Reading a nanobody interface with an FMN-binding domain, swap by swap

The starting design is a 113-residue nanobody that rests its three CDR loops and part of its framework against helices and neighbouring loops of an FMN-binding domain-containing protein from Actinomycetes. Nothing here has been measured: every structure and every effect on binding is a model's prediction.

The target sequence: MTGTATGRVSSTPYGPVQVAVTMVKGRITGIRALRTPTDAARSRQIAAMAVPRLTREALDAQGAGIDAVSGASYTSQGYVQSLQSALDRAGARAH

The starting binder: DVQLQASGGGSVQAGGSLRLSCVASQNISRFPNMGWYRQVPGSQRERVALILGTTTNYAGSVEGRFTISRDNAKNSIYLQMNNLKPEDSAVYYCRAGDDDDYWGQGTQVTVSS

Predicted structure:
């Protein structure tokens, strides 16, 4: 599968998280955060710290089976749920 | 303040099974992040199994042999460990996280060949 798939928006107590995944020949080549929590300055700071780490872990693991980022459990949850949804959609389109 | 109590460790021969339990002092439904980690002396603590929201994942070395589960009514998570190997010997810690991270005291698992 080659292309981009957008995950479902994942709700958290601090706001929505949504990612899109870009794939080339079945490998994840990029992940873009389309929505992250922005309502409070602390939530923005947590997302700014956590999202790059989650993206790196997901690229290394080639999937959503990654560790949560310490101090960012809700953002980690939202990221992983949206990413898994994106990967499921990408897999469905490959058929 | 959250307390986690891990139990169920012990000694077992290779190929055997153990079930670890972790009981929280608060309602575990508040934690999006719950999991089991393990550490051998001289090494960093490593992820074994993780529940993150509605998803679960496992370290590759235990996939197919270990199963994490959650029972909100009992404020507990569990780790069913089957087909144990000597390299699974470690102190096993449970973890719960929201805005903060909380760790249990650990329970020793020893697998003899």
């Amino acid at each position: 599968m080659t292309g981009t798939a957008t995950g479902r928006v994942s709700s958290t107590p601090y706001g929505p998280v949504q990612v899109a995944v870009t794939m080339v020949k079945g490998r994840i080549t990029g992940i873009r955060a389309l929505r992250t929590p922005t309502d409070a300055a602390r939530s923005r700071q947590i997302a700014a710290m956590a999202v790059p780490r989650l993206t790196r872990e997901a690229l290394d693991a080639q999937g959503a089976g990654i560790d949560a980022v310490s101090g960012a459990s809700y953002t980690s949850q939202g990221y992983v749920q949206s990413l898994q949804s994106a990967l499921d959609r990408a897999g469905a389109r490959a058929h | 303040d959250v307390q986690l109590q891990a139990s169920g460790g012990g000694s077992v021969q290779a190929g055997g099974s153990l079930r670890l339990s972790c009981v929280a002092s608060q309602n575990i439904s508040r934690f999006p992040n719950m999991g089991w980690y393990r550490q051998v002396p001289g090494s960093q603590r490593e992820r074994v199994a993780l529940i993150l929201g509605t998803t679960t994942n496992y370290a590759g070395s235990v996939e197919g042999r270990f199963t994490i589960s959650r029972d909100n009514a009992k404020n507990s998570i569990y780790l069913q460990m089957n087909n144990l190997k000597p390299e699974d010997s470690a102190v096993y810690y449970c973890r719960a996280g929201d805005d903060d991270d909380y760790w249990g005291q650990g329970t020793q698992v020893t697998v003899s060949s």

Residues are numbered sequentially along each chain, without an antibody scheme. The binder's CDR1 meets target Ser73, Tyr74 and Gln77, its CDR2 reaches from the loop at Gly65 to helical Val80, and its CDR3 touches Tyr14, Ser70, Ser73 and Tyr74. Binder Tyr37, Arg47, Leu50 and Arg95 surround target Asp67. Each variant is made from the best design so far, called the template.

Binder Leu52 sits against target Ala68, Ser76, Gln77 and Val80, while binder Asp99 touches and hydrogen-bonds to target Tyr14. What would you expect from L52K with D99N? Much weaker binding is predicted. The model cannot place this variant reliably. Burying lysine's charge may be costly, though either swap could be responsible.

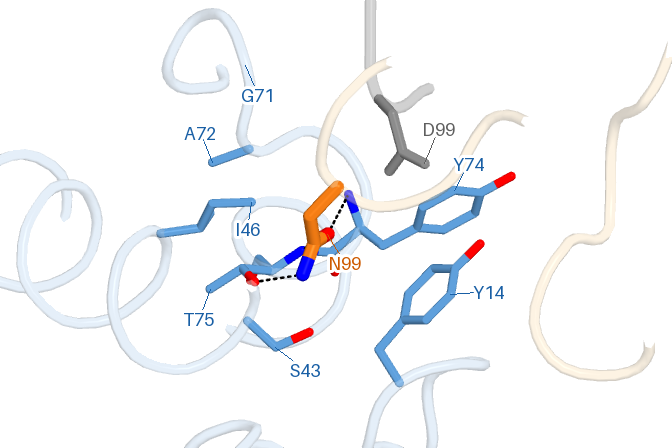
D99N, with the old side chain gray, the new one orange and target residues, including Tyr14 and Tyr74, blue. The close-ups each come from a single predicted structure, whose polar contacts are dashed; only those that persist from model to model count as bonds in the text.

Binder Asn57 touches target Gly65 and hydrogen-bonds to the backbone of Ile66, and binder Asp101 hydrogen-bonds to target Ser70. What do N57T and D101S do to affinity? They reduce it sharply in the prediction, leaving no trustworthy complex. The shorter side chains may not reach the old partners, but their effects cannot be separated.

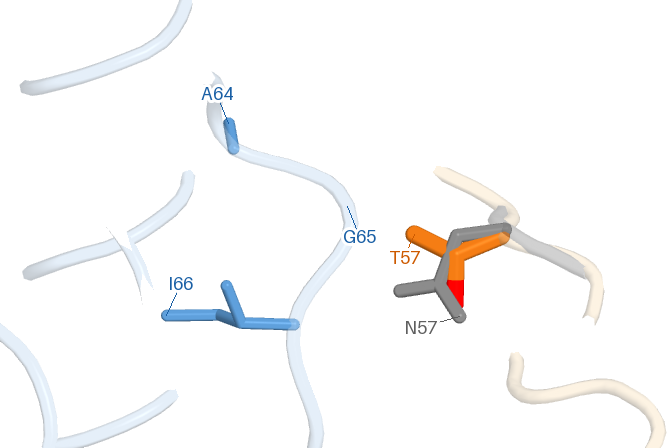
N57T, laid onto the template's pose beside target Ala64, Gly65 and Ile66.

Binder Asp98 leans on target Tyr74 and makes a backbone hydrogen bond to Ser73. Would D98I be expected to bind less well than the template? Yes, weaker binding is predicted, and the placement becomes uncertain. Isoleucine can still make backbone bonds, so its branched shape or lack of charge may be the trouble.

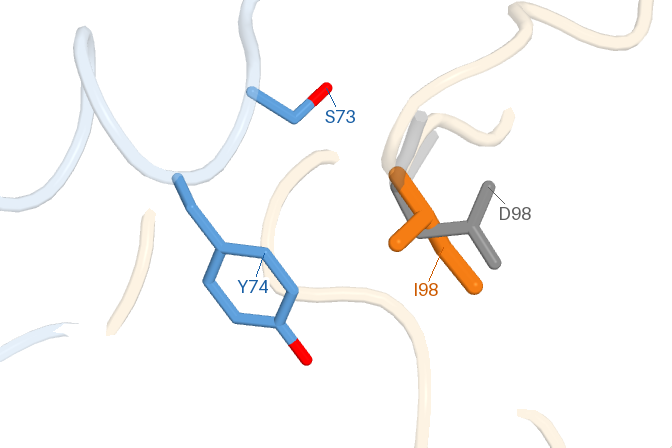
D98I beside target Ser73 and Tyr74.

L52M and N57Y replace the binder's leucine against target Val80 and its asparagine against Gly65. Is this variant predicted to bind more strongly? No, it is predicted to bind far more weakly, with no dependable fit. Flexible methionine may fill leucine's space poorly, or tyrosine may crowd the target loop.

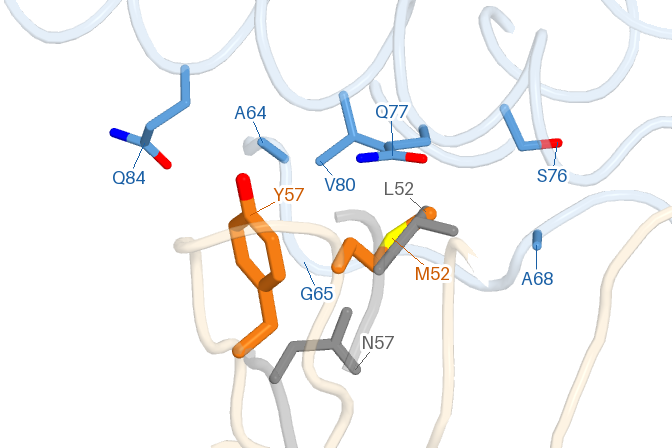
L52M and N57Y among target residues including Gly65, Ala68, Gln77 and Val80.

What would you expect if L52I reshaped the binder's contact with target Ala68 and Val80, while D98Q removed its charge beside Tyr74? The model predicts much weaker binding, with new contacts too uncertain to read. Isoleucine matches leucine in size, so shape may matter at position 52, but the glutamine could also explain the loss.

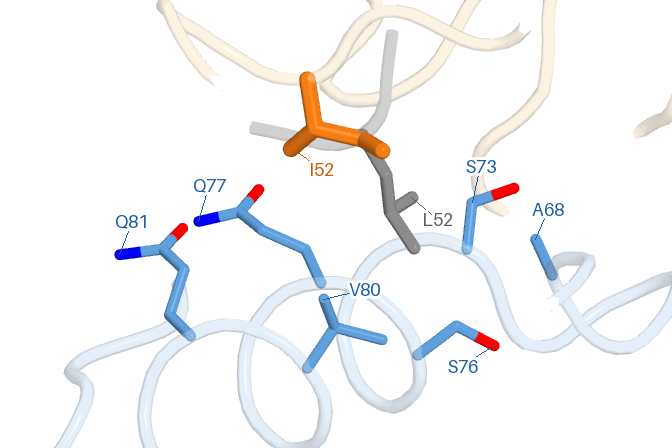
L52I, laid onto the template's pose near target Ala68, Ser76, Gln77 and Val80.

N57S and D101S put serines where the binder hydrogen-bonds to target Ile66 and Ser70. A basic question, but what happens to affinity? Predicted affinity falls steeply, and no clear docking emerges. Both variants containing D101S have now fared badly, which casts suspicion on that swap without isolating it.

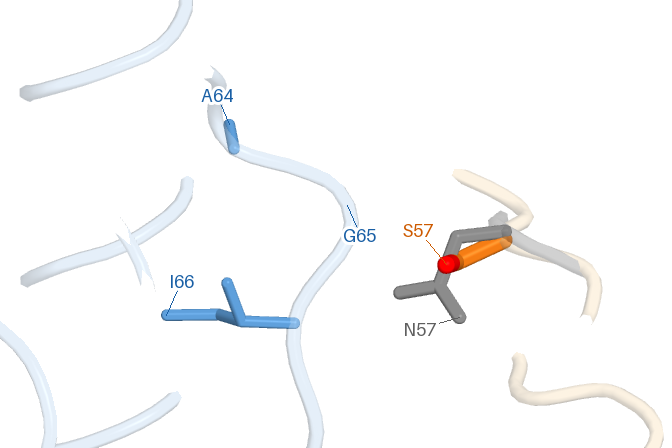
N57S, overlaid on the template's pose by target Ala64, Gly65 and Ile66.

L52Q alone puts an amide where the binder's leucine meets target Ala68, Ser76, Gln77 and Val80. Would poorer binding be expected? Yes, far weaker binding is predicted, and the model settles on no convincing arrangement. This single swap shows that position 52 matters, probably because a partly nonpolar surface cannot repay a polar group for shedding its water.

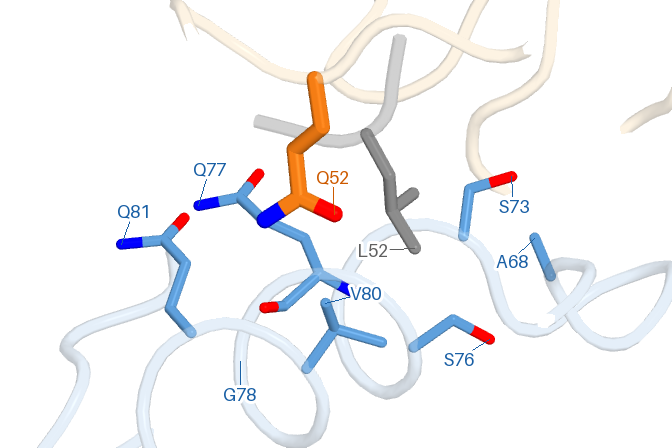
L52Q, laid onto the template's pose among target residues including Ala68, Gln77 and Val80.

Binder Arg30 makes a backbone hydrogen bond to target Tyr74, which binder Asp98 also touches. Is the R30G and D98Y variant predicted to bind more strongly? No, it is modelled as binding more weakly, and its position is in doubt. Glycine may loosen CDR1, or the added ring may fit poorly beside Tyr74.

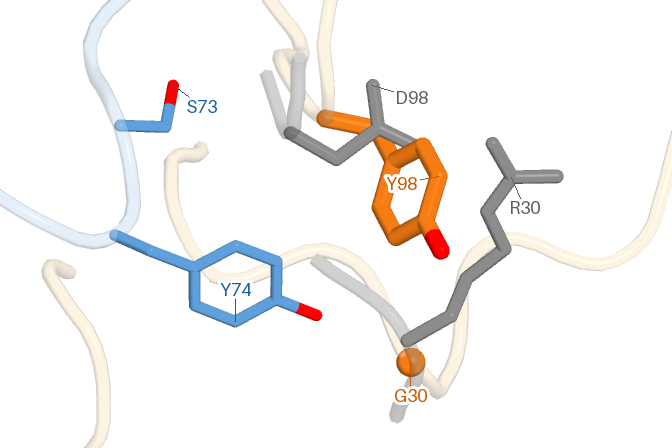
D98Y and R30G with target Ser73 and Tyr74.

Binder Pro32 nestles against target Ser73, Tyr74 and Gln77. What would you expect from P32M? The prediction is much weaker binding. There is no reliable complex to inspect, but proline's compact ring restricts the backbone and may hold CDR1 in a shape that methionine cannot maintain.

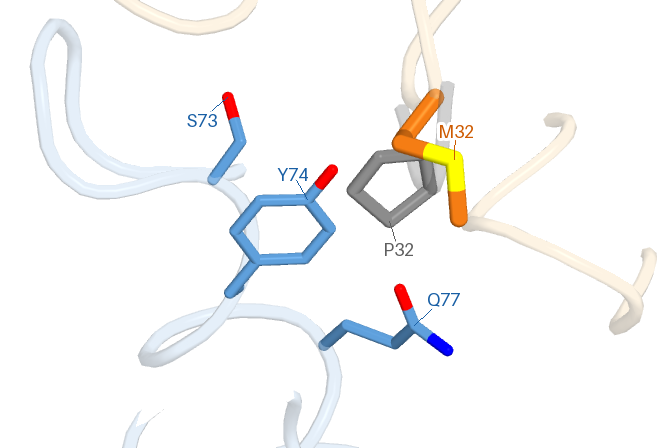
P32M beside target Ser73, Tyr74 and Gln77.

Binder Asn33 hydrogen-bonds to target Ser73, near the patch covered by binder Leu52. What do N33F and L52F do to affinity? They greatly reduce the computed affinity and leave the docking unresolved. Phenylalanine cannot replace asparagine's hydrogen bond, and either ring may be too bulky against the helix.

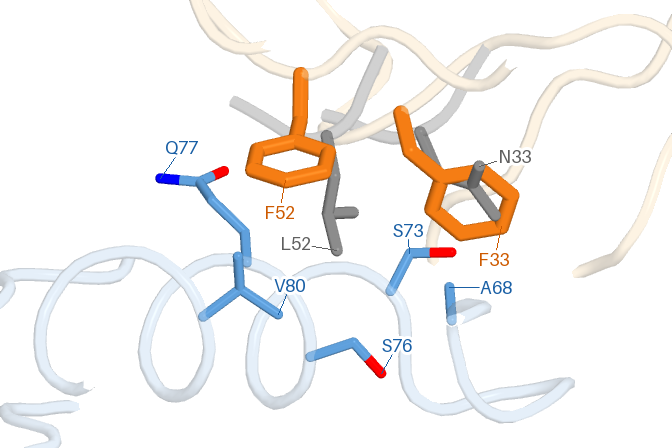
L52F and N33F, overlaid on the template's pose near target Ala68, Ser73, Gln77 and Val80.

Binder Thr55 touches target Val80, and binder Asn57 lies along Gly65 and Ile66. Would T55K with N57H be expected to bind less well? Yes, much weaker binding is predicted, without a credible placement. A charge may not suit the valine's neighbourhood, or histidine may crowd the loop.

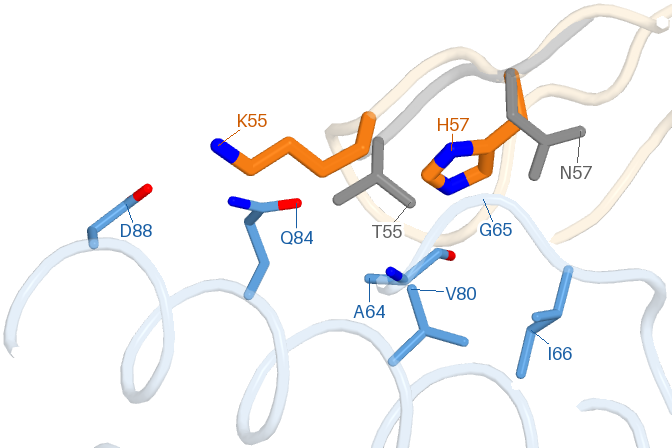
N57H and T55K, laid onto the template's pose near target Gly65, Val80, Gln84 and Asp88.

L52N makes the binder's contact with target Ala68 and Val80 polar, and D101E lengthens its acid at Ser70. Is stronger binding predicted? No, the computed binding is far weaker, and the contacts are unreliable. Asparagine may share glutamine's drawback at position 52, though glutamate could also overshoot its partner.

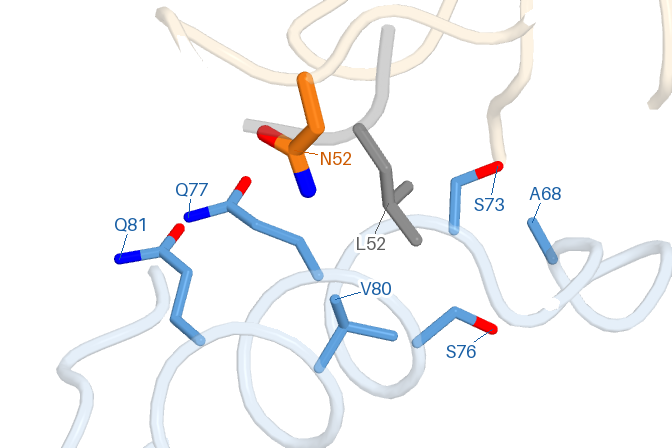
L52N, overlaid on the template's pose by target Ala68, Ser76, Gln77 and Val80.

What would you expect if L52P alone replaced the binder leucine spanning target Ala68, Ser76, Gln77 and Val80? The model predicts much weaker binding and finds no persuasive fit. Proline has less reach and lacks a backbone amide hydrogen, so it may both leave a gap and distort CDR2.

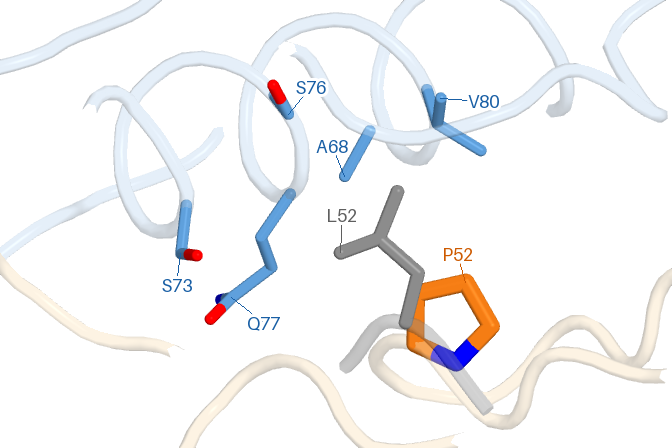
L52P, laid onto the template's pose beside target Ala68, Ser76, Gln77 and Val80.

T55V trades a hydroxyl for a methyl group where the binder touches target Val80. What does that do to affinity? It raises the predicted affinity, and this variant becomes the template. Val55 keeps the Val80 contact and adds target Gln84, while binder Thr54 gains a backbone hydrogen bond to target Gln81. Valine preserves threonine's shape and probably offers Val80 a better nonpolar partner.

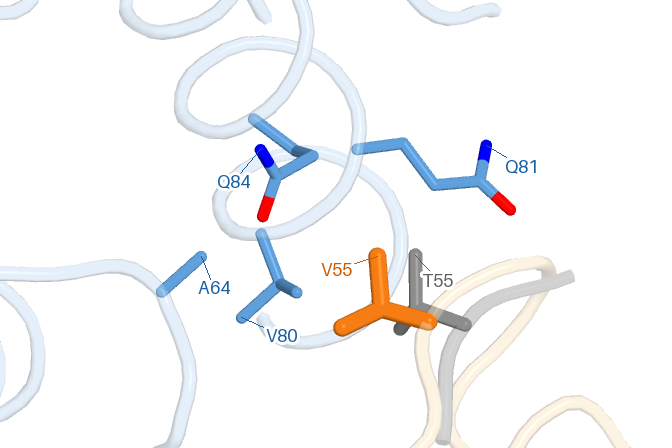
T55V with target Ala64, Val80, Gln81 and Gln84.

Binder Gly53 in CDR2 just brushes target Gln77 and Gln81, and binder Asp99 in CDR3 hydrogen-bonds to target Tyr14. Would G53I with D99L be expected to bind less well than the template? Yes, far weaker binding is predicted, with no well-defined complex, so neither swap is kept. Isoleucine may need more room than the helix leaves, and leucine's side chain cannot bond to the tyrosine. Either could account for the drop.

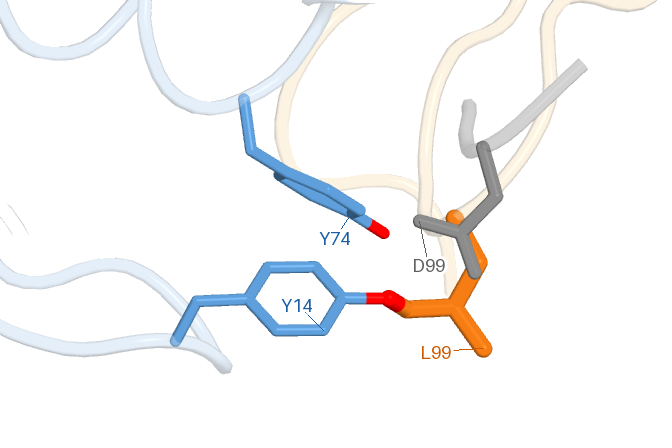
D99L beside target Tyr14 and Tyr74.

Binder Asn57 touches target Gly65 and bonds to the Ile66 backbone, while binder Gly97 in CDR3 only grazes target Ser73. Is the N57S and G97L variant predicted to bind more strongly? Yes, it is predicted to bind far more strongly, and both swaps join T55V in the template.

Ser57 still touches Gly65 but gives up the hydrogen bond, and Leu97 now rests on Ser73. Binder Asn33 moves its hydrogen bond from target Ser73 to Gln77, binder Arg47 gains contact with target Ile66, and binder Pro32 leaves Ser73 and Tyr74. Leucine may fill unused space and resettle the interface, but neither swap is tested alone. Since N57S is tolerated here, D101S looks the likelier cause of their earlier joint loss.

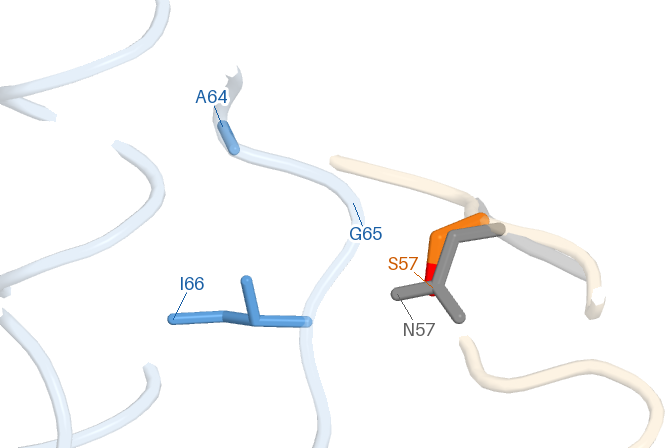
N57S beside target Ala64, Gly65 and Ile66.

Binder Leu52 now covers target Ala68, Ser76 and Val80, and binder Leu97 lies against target Ser73. What would you expect from L52R with L97P? Much weaker binding is predicted, and the model cannot say where the variant sits. Arginine may be too long and too charged for leucine's patch, while proline may bend CDR3 out of position.

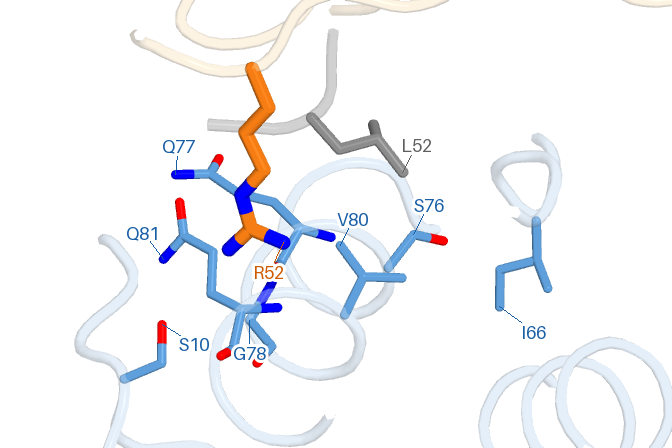
L52R, laid onto the template's pose near target Ile66, Ser76, Gln77 and Val80.

N33Y replaces the binder asparagine that hydrogen-bonds to target Gln77, and L52A trims the leucine on target Ala68, Ser76 and Val80. What do they do to affinity? They lower the modelled affinity steeply, and no contacts can be trusted. Alanine may leave a hollow, or tyrosine may be too large to take over asparagine's bond.

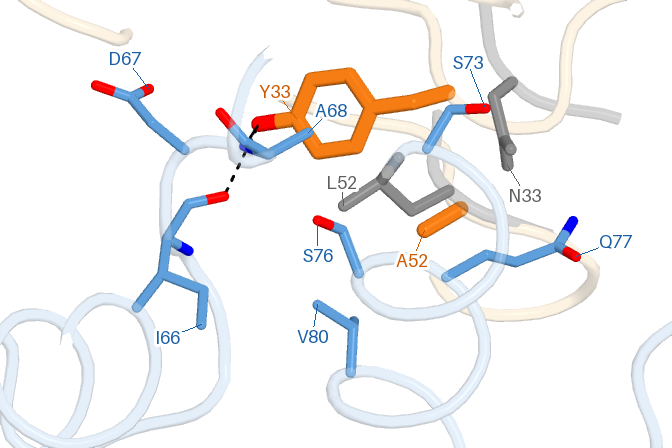
N33Y and L52A among target residues including Ala68, Ser73, Gln77 and Val80.

L52S shortens the binder's side chain against target Ala68, Ser76 and Val80, while D98P alters the residue whose backbone bonds to target Ser73. Would this variant be expected to bind less well? Yes, far weaker binding is predicted, and its orientation stays unclear. Serine is probably too small and polar for the patch, and proline may disturb the backbone bond, but the pairing hides which matters more.

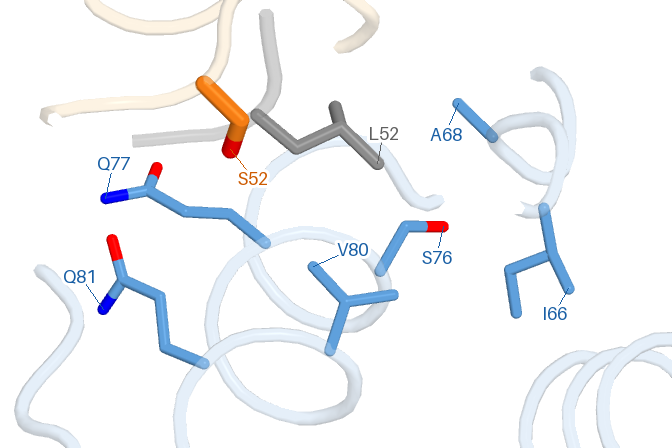
L52S, overlaid on the template's pose by target Ala68, Ser76, Gln77 and Val80.

The best design overall carries T55V, N57S and G97L. It is predicted to bind far better than the start, although the model is only moderately sure of its interface.

The final binder: DVQLQASGGGSVQAGGSLRLSCVASQNISRFPNMGWYRQVPGSQRERVALILGTVTSYAGSVEGRFTISRDNAKNSIYLQMNNLKPEDSAVYYCRALDDDDYWGQGTQVTVSS

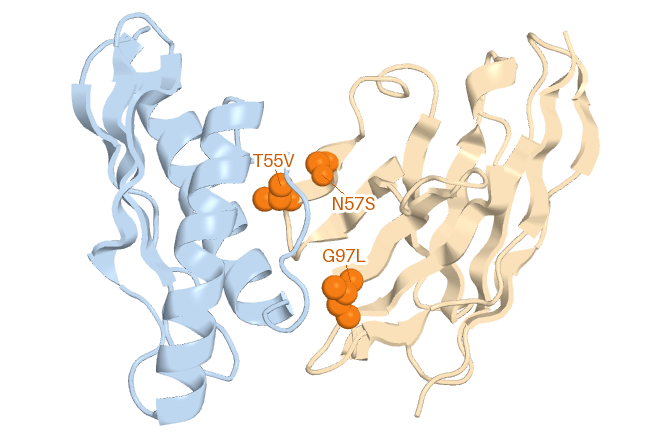
The whole final complex, with the target pale blue, the binder pale orange and the side chains that differ from the start as orange spheres.

For this target, the predictions favor leucine at binder position 52, against target Ala68, Ser76 and Val80. Every variant that replaces it fares far worse, though only glutamine and proline are tried alone. They also favor small, nonpolar valine at 55 beside target Val80, and the pairing of serine at 57 by target Gly65 with leucine at 97 on target Ser73.

Around these, the favored design keeps its polar partners: binder Asn33 for target Gln77, Asp98 for Ser73 and Tyr74, and Asp99 for Tyr14. Binder Tyr37, Arg47, Leu50 and Arg95 enclose target Asp67, with Arg95 supplying a salt bridge, though no swap tests them. The predictions argue for keeping binder Pro32 and Asp98 and, on the less direct evidence of paired swaps, for keeping Asp99 and Asp101 and avoiding bulky side chains at 33, 53 and 57.